# Reading the interface of a minibinder against phosphopantetheine adenylyltransferase

A methionine on a target helix sat at the heart of this site, its flexible, nonpolar side chain surrounded by hydrophobic binder residues. The target was phosphopantetheine adenylyltransferase from Coxiella burnetii, and the binder was an 80-residue design with three helices. All structures and changes in binding here came from computation, not experiment.

Target sequence: MKPIAIYPGTFDPLTNGHVDIIERALPLFNKIIVACAPTSRKDPHLKLEERVNLIADVLTDERVEVLPLTGLLVDFAKTHQANFILRGLRAVSDFDYEFQLAHMNYQLSPEIETIFLPAREGYSYVSGTMVREIVTLGGDVSPFVPPLVARHLQKRREK

Starting binder: MNLSEEEIEEMIERILKRLEEKNPELAKIVDKIVEMGESGKVEPESGAPLSDDVENMDIRELIEQLFRFVMVLVQKREAR

Structure prediction before any mutation:
């Protein structure tokens, strides 16, 4: 039985770093569910449904499914028969947080494992936060995000 | 839900205390996650709607709500 992985995140927006992680993980799993989490940010650049739809337009591989995250992550994984949580690591500073999350999730559901992939050197500087900051300052995000994402963000700015 | 920053902070404390009563080891881990989330540098993920019925929550519900309240707290602090 081939495994299913959940790749959770806010994806506000989806970046080239996120896509790199997904593409590198695809050979390991039968399916990857990209689970798009709500955000508390005061002025989110993209609403949850908008993010889910945009990610689905970018990630067309049949092994990728894009869904809103509902409830607690380990419970969501169980509902979708996924035994793996996929996380990316951009920097050493991310590790403490990611380790605590993985430890918590294992304590809650020992049958679910967390797998980490390090960001490739060319993507270690790309984050949703950085992209959102560039958009706020009126800059060009096209080097950092998929073309559909860049076009979508440009259309929102022109409104 | 229109809670003040102080009311949200009190709710976070109540949930953490309740979690500690149920599972002290897990509560230590979760407390570290909450501390990091409150700094605003990371964003704990939860898809749950807010609820204040803390006394009847199991461990999983407590964690779901805790992450949501932390997210709302950060939002409130940024709005000030």

Binder helices 2 and 3 enclosed that methionine, Met104, while the loop between them reached toward the target loops around Ser40 and Gly71. Each step altered the parent sequence, meaning the best binder up to that point.

## 1. Lys22Leu

Lys22Leu left predicted binding about the same and was not kept. Neither side chain at this helix 1 position made lasting contact with the target.

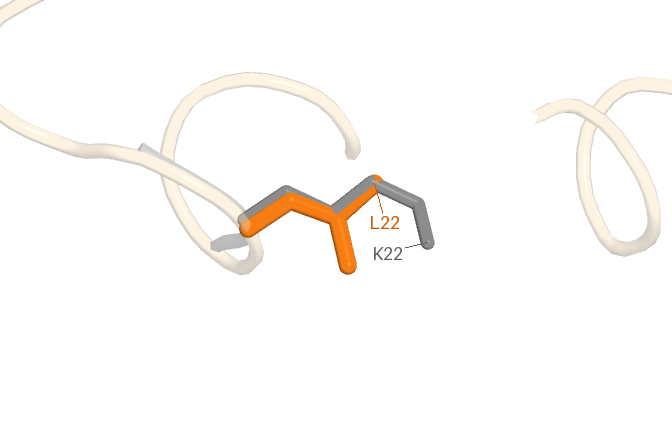
Lys22Leu, with the old side chain gray and the new one orange; target residues, blue in other close-ups, are too distant to appear. In every panel, a dashed line is a polar contact in that particular model; the text goes by what most predictions agree on, which may be fewer bonds.

## 2. Val42Ile, Gly47Asp and Arg60Glu

Together, Val42Ile, Gly47Asp and Arg60Glu were predicted to bind far worse, and no reliable complex emerged. In the parent's loop, Val42 had touched target Tyr97, and Gly47 had hydrogen-bonded to target Gly71. Arg60, on helix 3, had formed a salt bridge with target Asp75. Reversing that charge was a plausible culprit, though this step could not separate the substitutions.

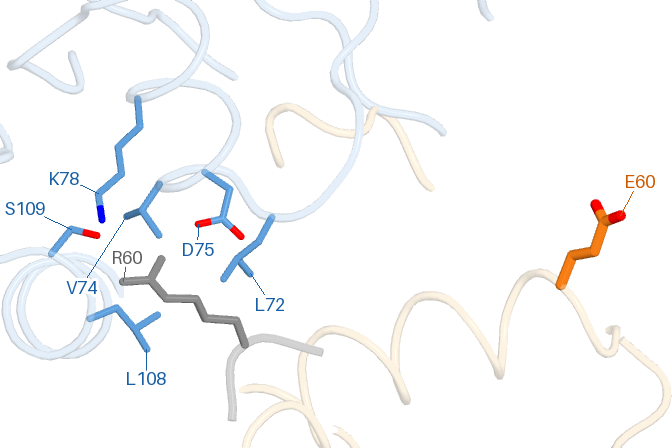
Arg60Glu, overlaid on the parent's pose, near target Leu72, Asp75 and Lys78.

## 3. Arg60Lys

With Arg60Lys, predicted binding hardly moved, so arginine stayed. Lysine kept the salt bridge to target Asp75 and the packing against target Leu72 and Leu108, but lost the hydrogen bonds to target Ser109 and the Leu108 backbone. Those bonds therefore seemed dispensable.

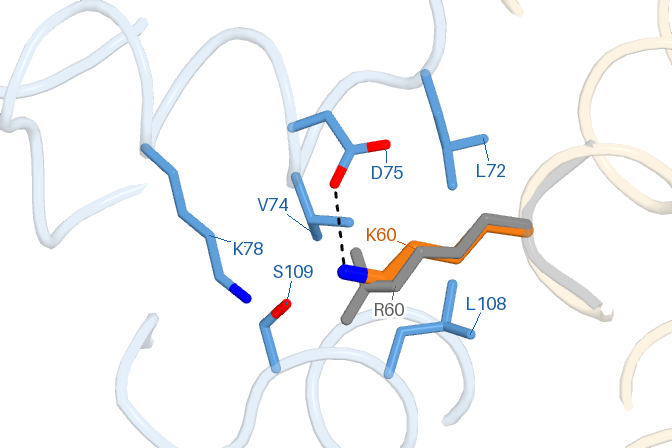
Arg60Lys beside target Asp75, Leu108 and Ser109.

## 4. Arg60Phe

Arg60Phe was predicted to bind far worse. The binder could not be placed with confidence, leaving its new contacts unknown. Since lysine had been tolerated, the position probably needed a flexible, positive partner for target Asp75, which an aromatic ring could not supply.

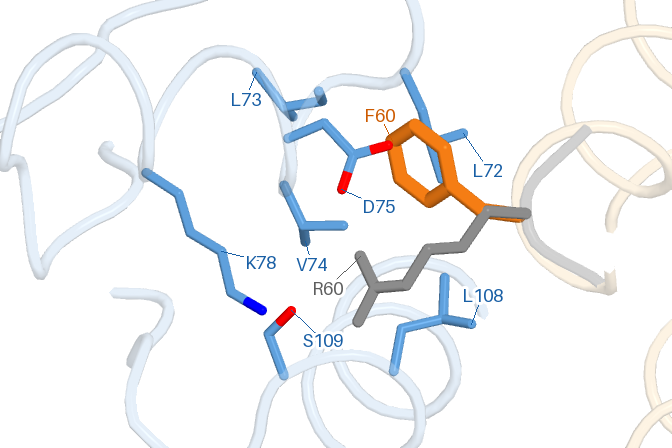
Arg60Phe, superimposed on the parent's pose, with target Leu72, Asp75 and Leu108.

## 5. Gly47Asp

On its own, Gly47Asp was predicted to bind better, and it entered the parent sequence. Glycine had offered only a backbone hydrogen bond to target Gly71. Aspartate also bonded to that backbone and rested against target Thr70, which may have outweighed losses elsewhere, including the salt bridge from binder Glu45 to target Arg87. A useful substitution had thus been hidden in step 2.

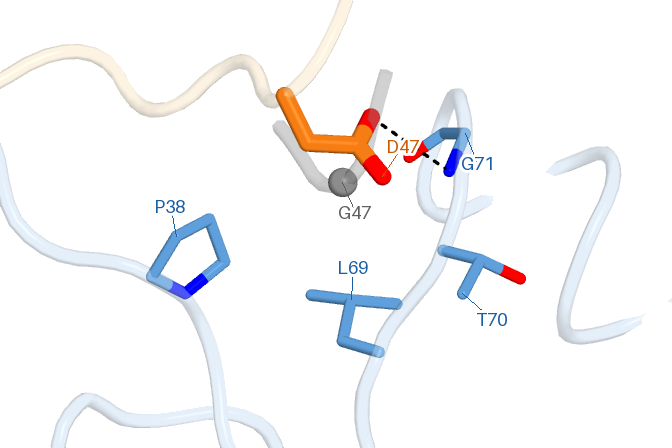
Gly47Asp next to target Thr70 and Gly71.

## 6. Phe67Tyr

Phe67Tyr, on helix 3, made predicted binding far worse. Both rings lay against target Met104, so the contacts did not explain the drop. One possibility was the cost of burying a hydroxyl group in nonpolar surroundings.

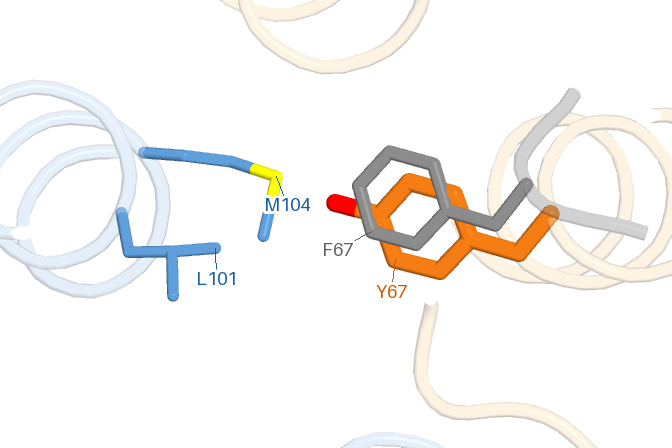
Phe67Tyr with target Leu101 and Met104.

## 7. Glu45Pro

The loop variant Glu45Pro was predicted to bind far worse and gave no trustworthy binding geometry. Glutamate had only grazed target Thr10, Ala37 and Pro38, so lost contacts seemed an unlikely cause. Proline, which restricts the backbone and lacks an amide hydrogen, may have distorted the loop.

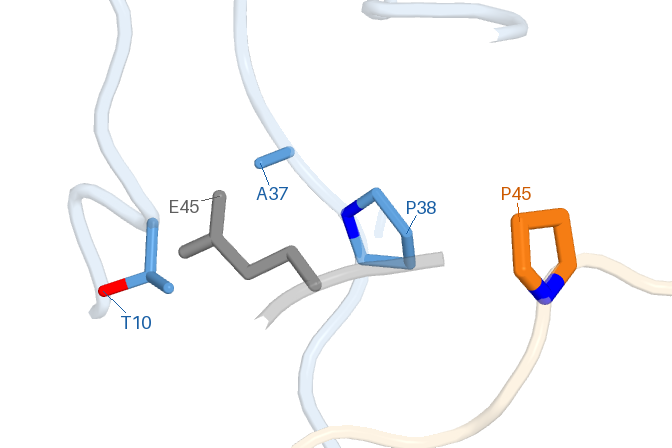
Glu45Pro, overlaid on the parent's pose, near target Thr10, Ala37 and Pro38.

## 8. Met36Phe

Predicted binding was essentially unchanged by Met36Phe, which was set aside. On helix 2, methionine had touched target Asp96, Tyr97 and Gln100, while the ring reached only Asp96 and Tyr97.

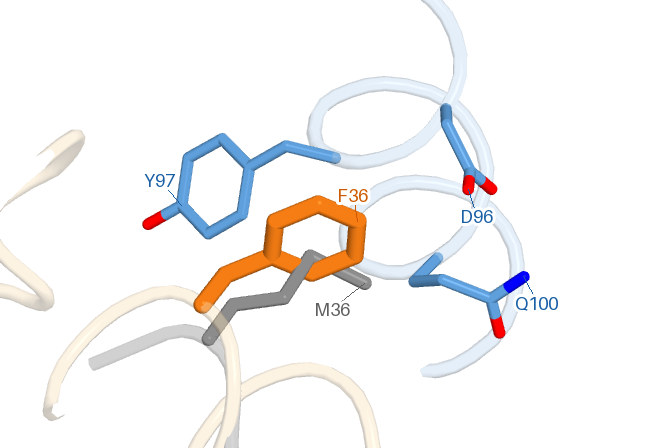
Met36Phe facing target Asp96, Tyr97 and Gln100.

## 9. Glu45Tyr

Glu45Tyr was predicted to bind better and was carried forward. Where glutamate had made only glancing contact, tyrosine settled against target Ala37, Pro38 and Leu69 and hydrogen-bonded to the backbones of Leu69 and Gly71. Its broad ring apparently covered a nonpolar patch that had gone underused.

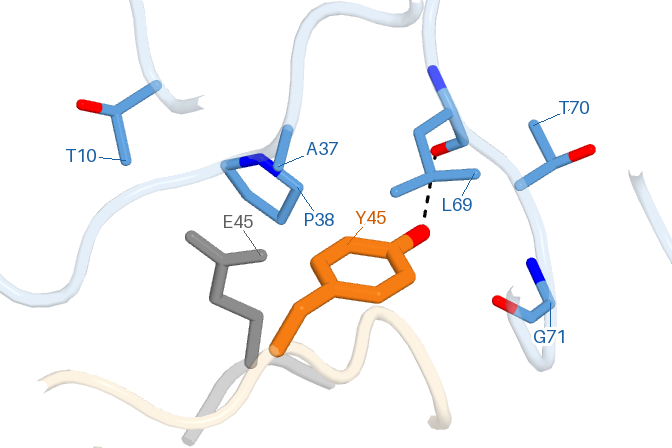
Glu45Tyr among target Ala37, Pro38, Leu69 and Gly71.

## 10. Met36Phe

Made alongside binder Tyr45, Met36Phe was predicted to bind about as well as the parent and was not adopted. The ring again met target Asp96 and Tyr97 while giving up Gln100.

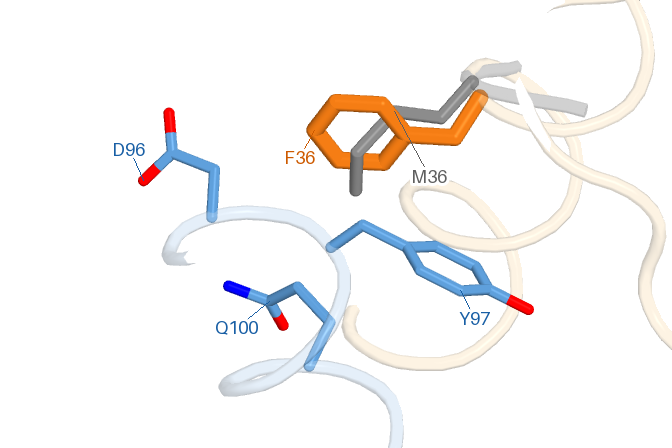
Met36Phe near target Asp96, Tyr97 and Gln100.

## 11. Ile29Lys, Glu43His and Glu64Ser

The combination of Ile29Lys, Glu43His and Glu64Ser was predicted to bind worse. On helix 2, Ile29 had contacted target Gln100, His103, Met104 and Gln107, but lysine kept only His103. In the loop, His43 lost glutamate's hydrogen bonds to target Thr39 and Ser40. On helix 3, the shorter Ser64 lost the bond to the backbone of target Leu72. Any of these losses could have contributed.

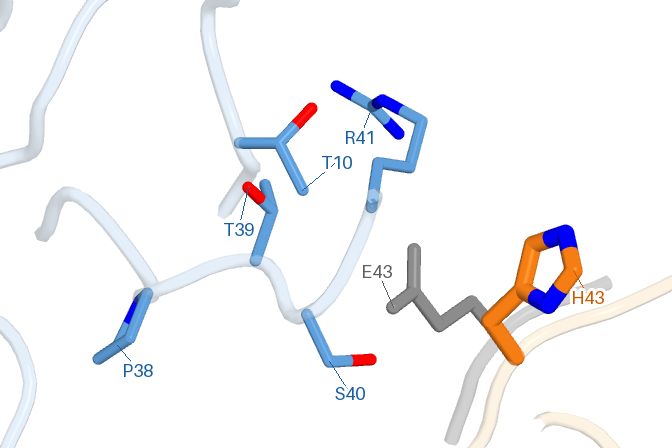
Glu43His with target Thr39, Ser40 and Arg41.

## 12. Ile29Glu

Predicted binding was worse with Ile29Glu. Glutamate hydrogen-bonded to target His103 but gave up the packing against Gln100, Met104 and Gln107. A polar bond seemed a poor trade for a branched hydrocarbon fitted against the target helix.

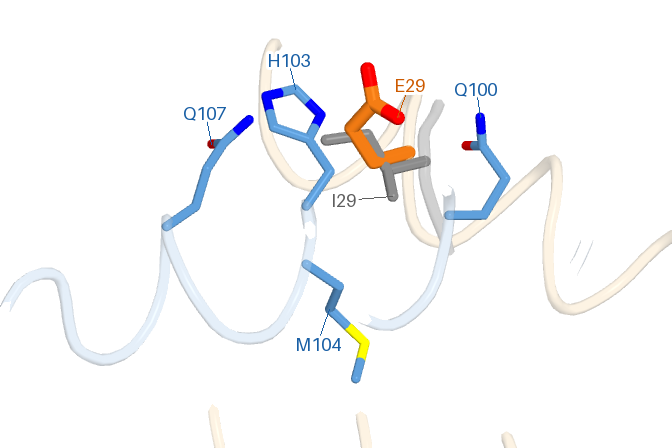
Ile29Glu beside target Gln100, His103, Met104 and Gln107.

## 13. Ile15Leu, Met36Phe and Val74Asn

A variant carrying Ile15Leu, Met36Phe and Val74Asn was predicted to bind better and became the parent sequence. Position 15, on helix 1, had no persistent target contact before or after. Phe36 met target Asp96 and Tyr97, and Asn74, on helix 3, lost valine's faint contact with target Ser40. Binder Glu43 and Tyr45 also lost hydrogen bonds to target Thr39 and Leu69, respectively. The contacts did not account for the gain, and no single substitution could be credited.

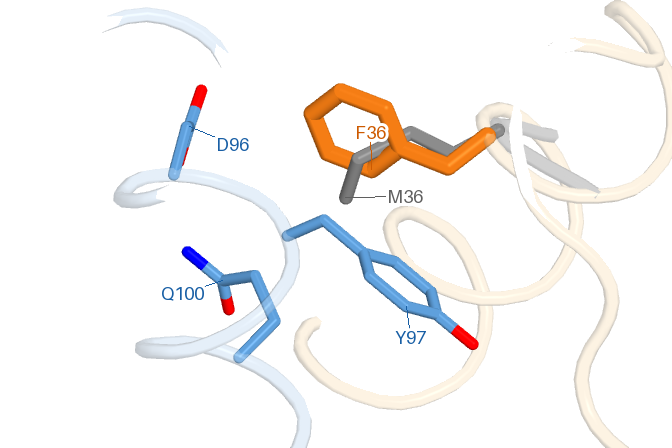
Met36Phe alongside target Asp96, Tyr97 and Gln100.

## 14. Glu43Lys

The charge reversal Glu43Lys was predicted to bind worse. Glutamate had hydrogen-bonded to the side chain and backbone of target Ser40, whereas lysine merely brushed target Tyr97. This target loop, which also carried Arg41, probably suited a negatively charged hydrogen-bond acceptor.

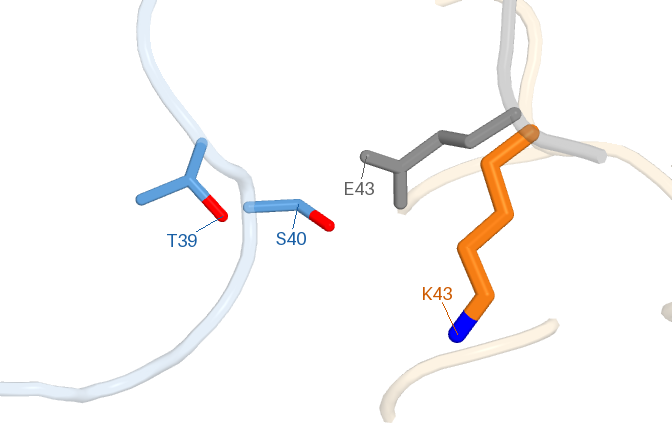
Glu43Lys near target Thr39 and Ser40.

## 15. Val42Phe, Tyr45Phe and Ile63Phe

Far worse binding was predicted for Val42Phe, Tyr45Phe and Ile63Phe together. Binder position 42 switched from target Tyr97 to Leu101. Phe45 kept target Leu69 but exchanged Ala37 for Pro38 and Thr70. On helix 3, Phe63 added target Leu72 to isoleucine's Met104 and Leu108. Binder Leu26 meanwhile lost target Met104, suggesting that the added bulk had shifted the fit.

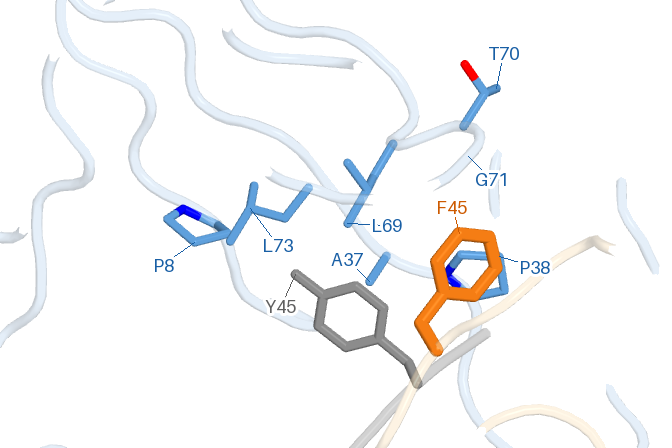
Tyr45Phe among target Ala37, Pro38, Leu69 and Thr70.

## 16. Pro44Ile

Pro44Ile was predicted to bind better and was retained. Both residues only skimmed target Tyr97, so the benefit was probably indirect. Binder Glu43 gained a salt bridge to target Arg41 while losing a hydrogen bond to Ser40, and binder Glu64 regained its bond to the backbone of target Leu72. Removing proline may have let the loop settle differently.

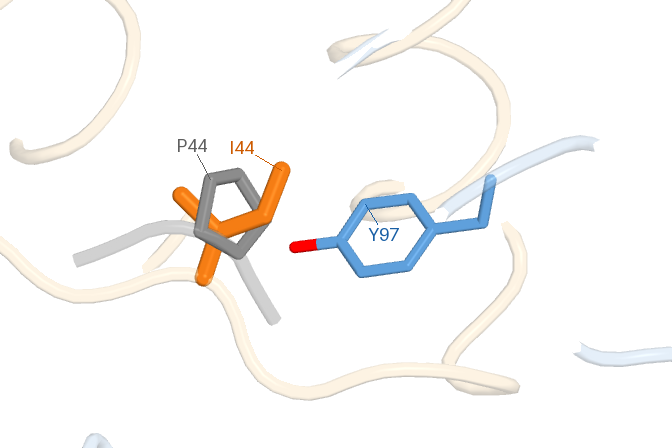
Pro44Ile with target Tyr97.

## 17. Tyr45Leu

With Tyr45Leu, the design was predicted to bind worse. Tyrosine had spanned target Ala37, Pro38 and Leu69, while leucine lay against Pro38, Thr39 and Ser40. The smaller side chain apparently could not bridge the two target loops.

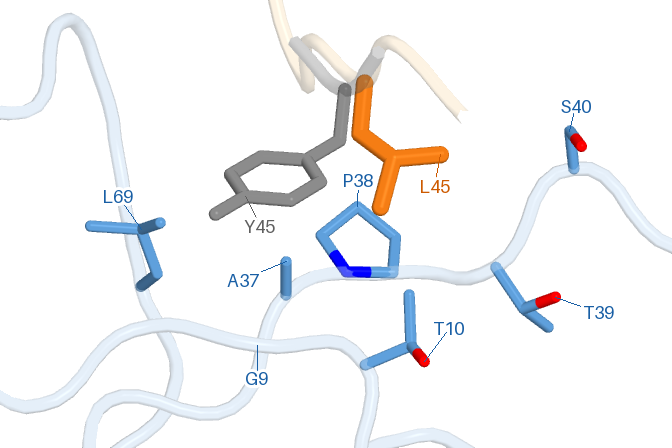
Tyr45Leu near target Ala37, Pro38, Ser40 and Leu69.

## 18. Glu43Thr, Ile63Ala and Glu64Arg

Combining Glu43Thr, Ile63Ala and Glu64Arg made predicted binding far worse. Thr43 lost glutamate's hydrogen bond to target Thr10 and salt bridge to Arg41. Ala63 no longer reached target Met104 or Leu108, and Arg64 touched target Leu72 without bonding to its backbone. Polar and hydrophobic contacts vanished together, so their separate costs were unclear.

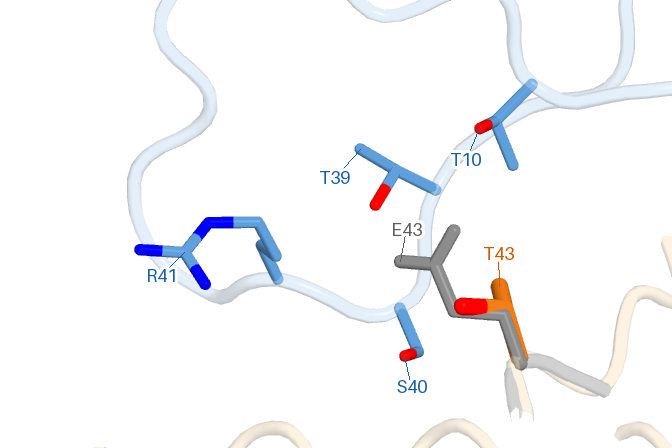
Glu43Thr beside target Thr10, Ser40 and Arg41.

## What the predictions favored

The best design came from step 16 and was predicted to bind far better than the start. It carried Ile15Leu, Met36Phe, Pro44Ile, Glu45Tyr, Gly47Asp and Val74Asn.

Final binder: MNLSEEEIEEMIERLLKRLEEKNPELAKIVDKIVEFGESGKVEIYSDAPLSDDVENMDIRELIEQLFRFVMVLNQKREAR

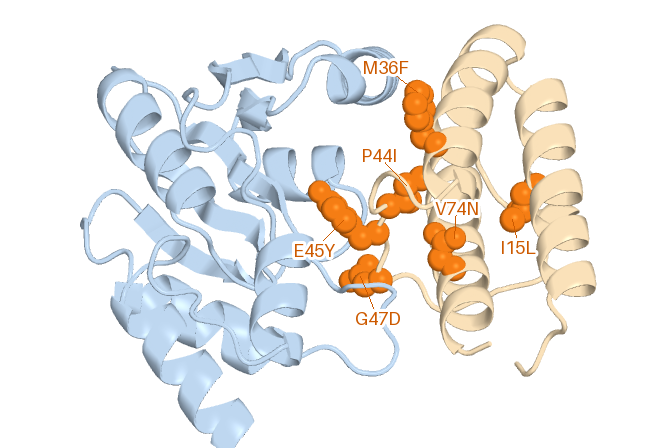
The final complex, with the target pale blue, the binder pale orange and side chains that differ from the start as orange spheres.

The predictions favored a nonpolar cradle for target Met104, built from binder Leu26, Ile29, Val30, Ile33, Ile63 and Phe67. Beside it, they favored arginine or lysine at binder position 60, facing target Asp75. Binder Glu64 bonded to the target backbone, although its value was never tested alone.

In the binder loop, the preferred residues were glutamate at 43 near target Arg41, isoleucine over proline at 44, tyrosine at 45 across target Ala37, Pro38 and Leu69, and aspartate at 47 against target Thr70 and Gly71.

The binder changes to avoid, by these predictions, were a charge at 29, lysine at 43, proline or leucine at 45, loss of the positive charge at 60 and a hydroxyl on the ring at 67.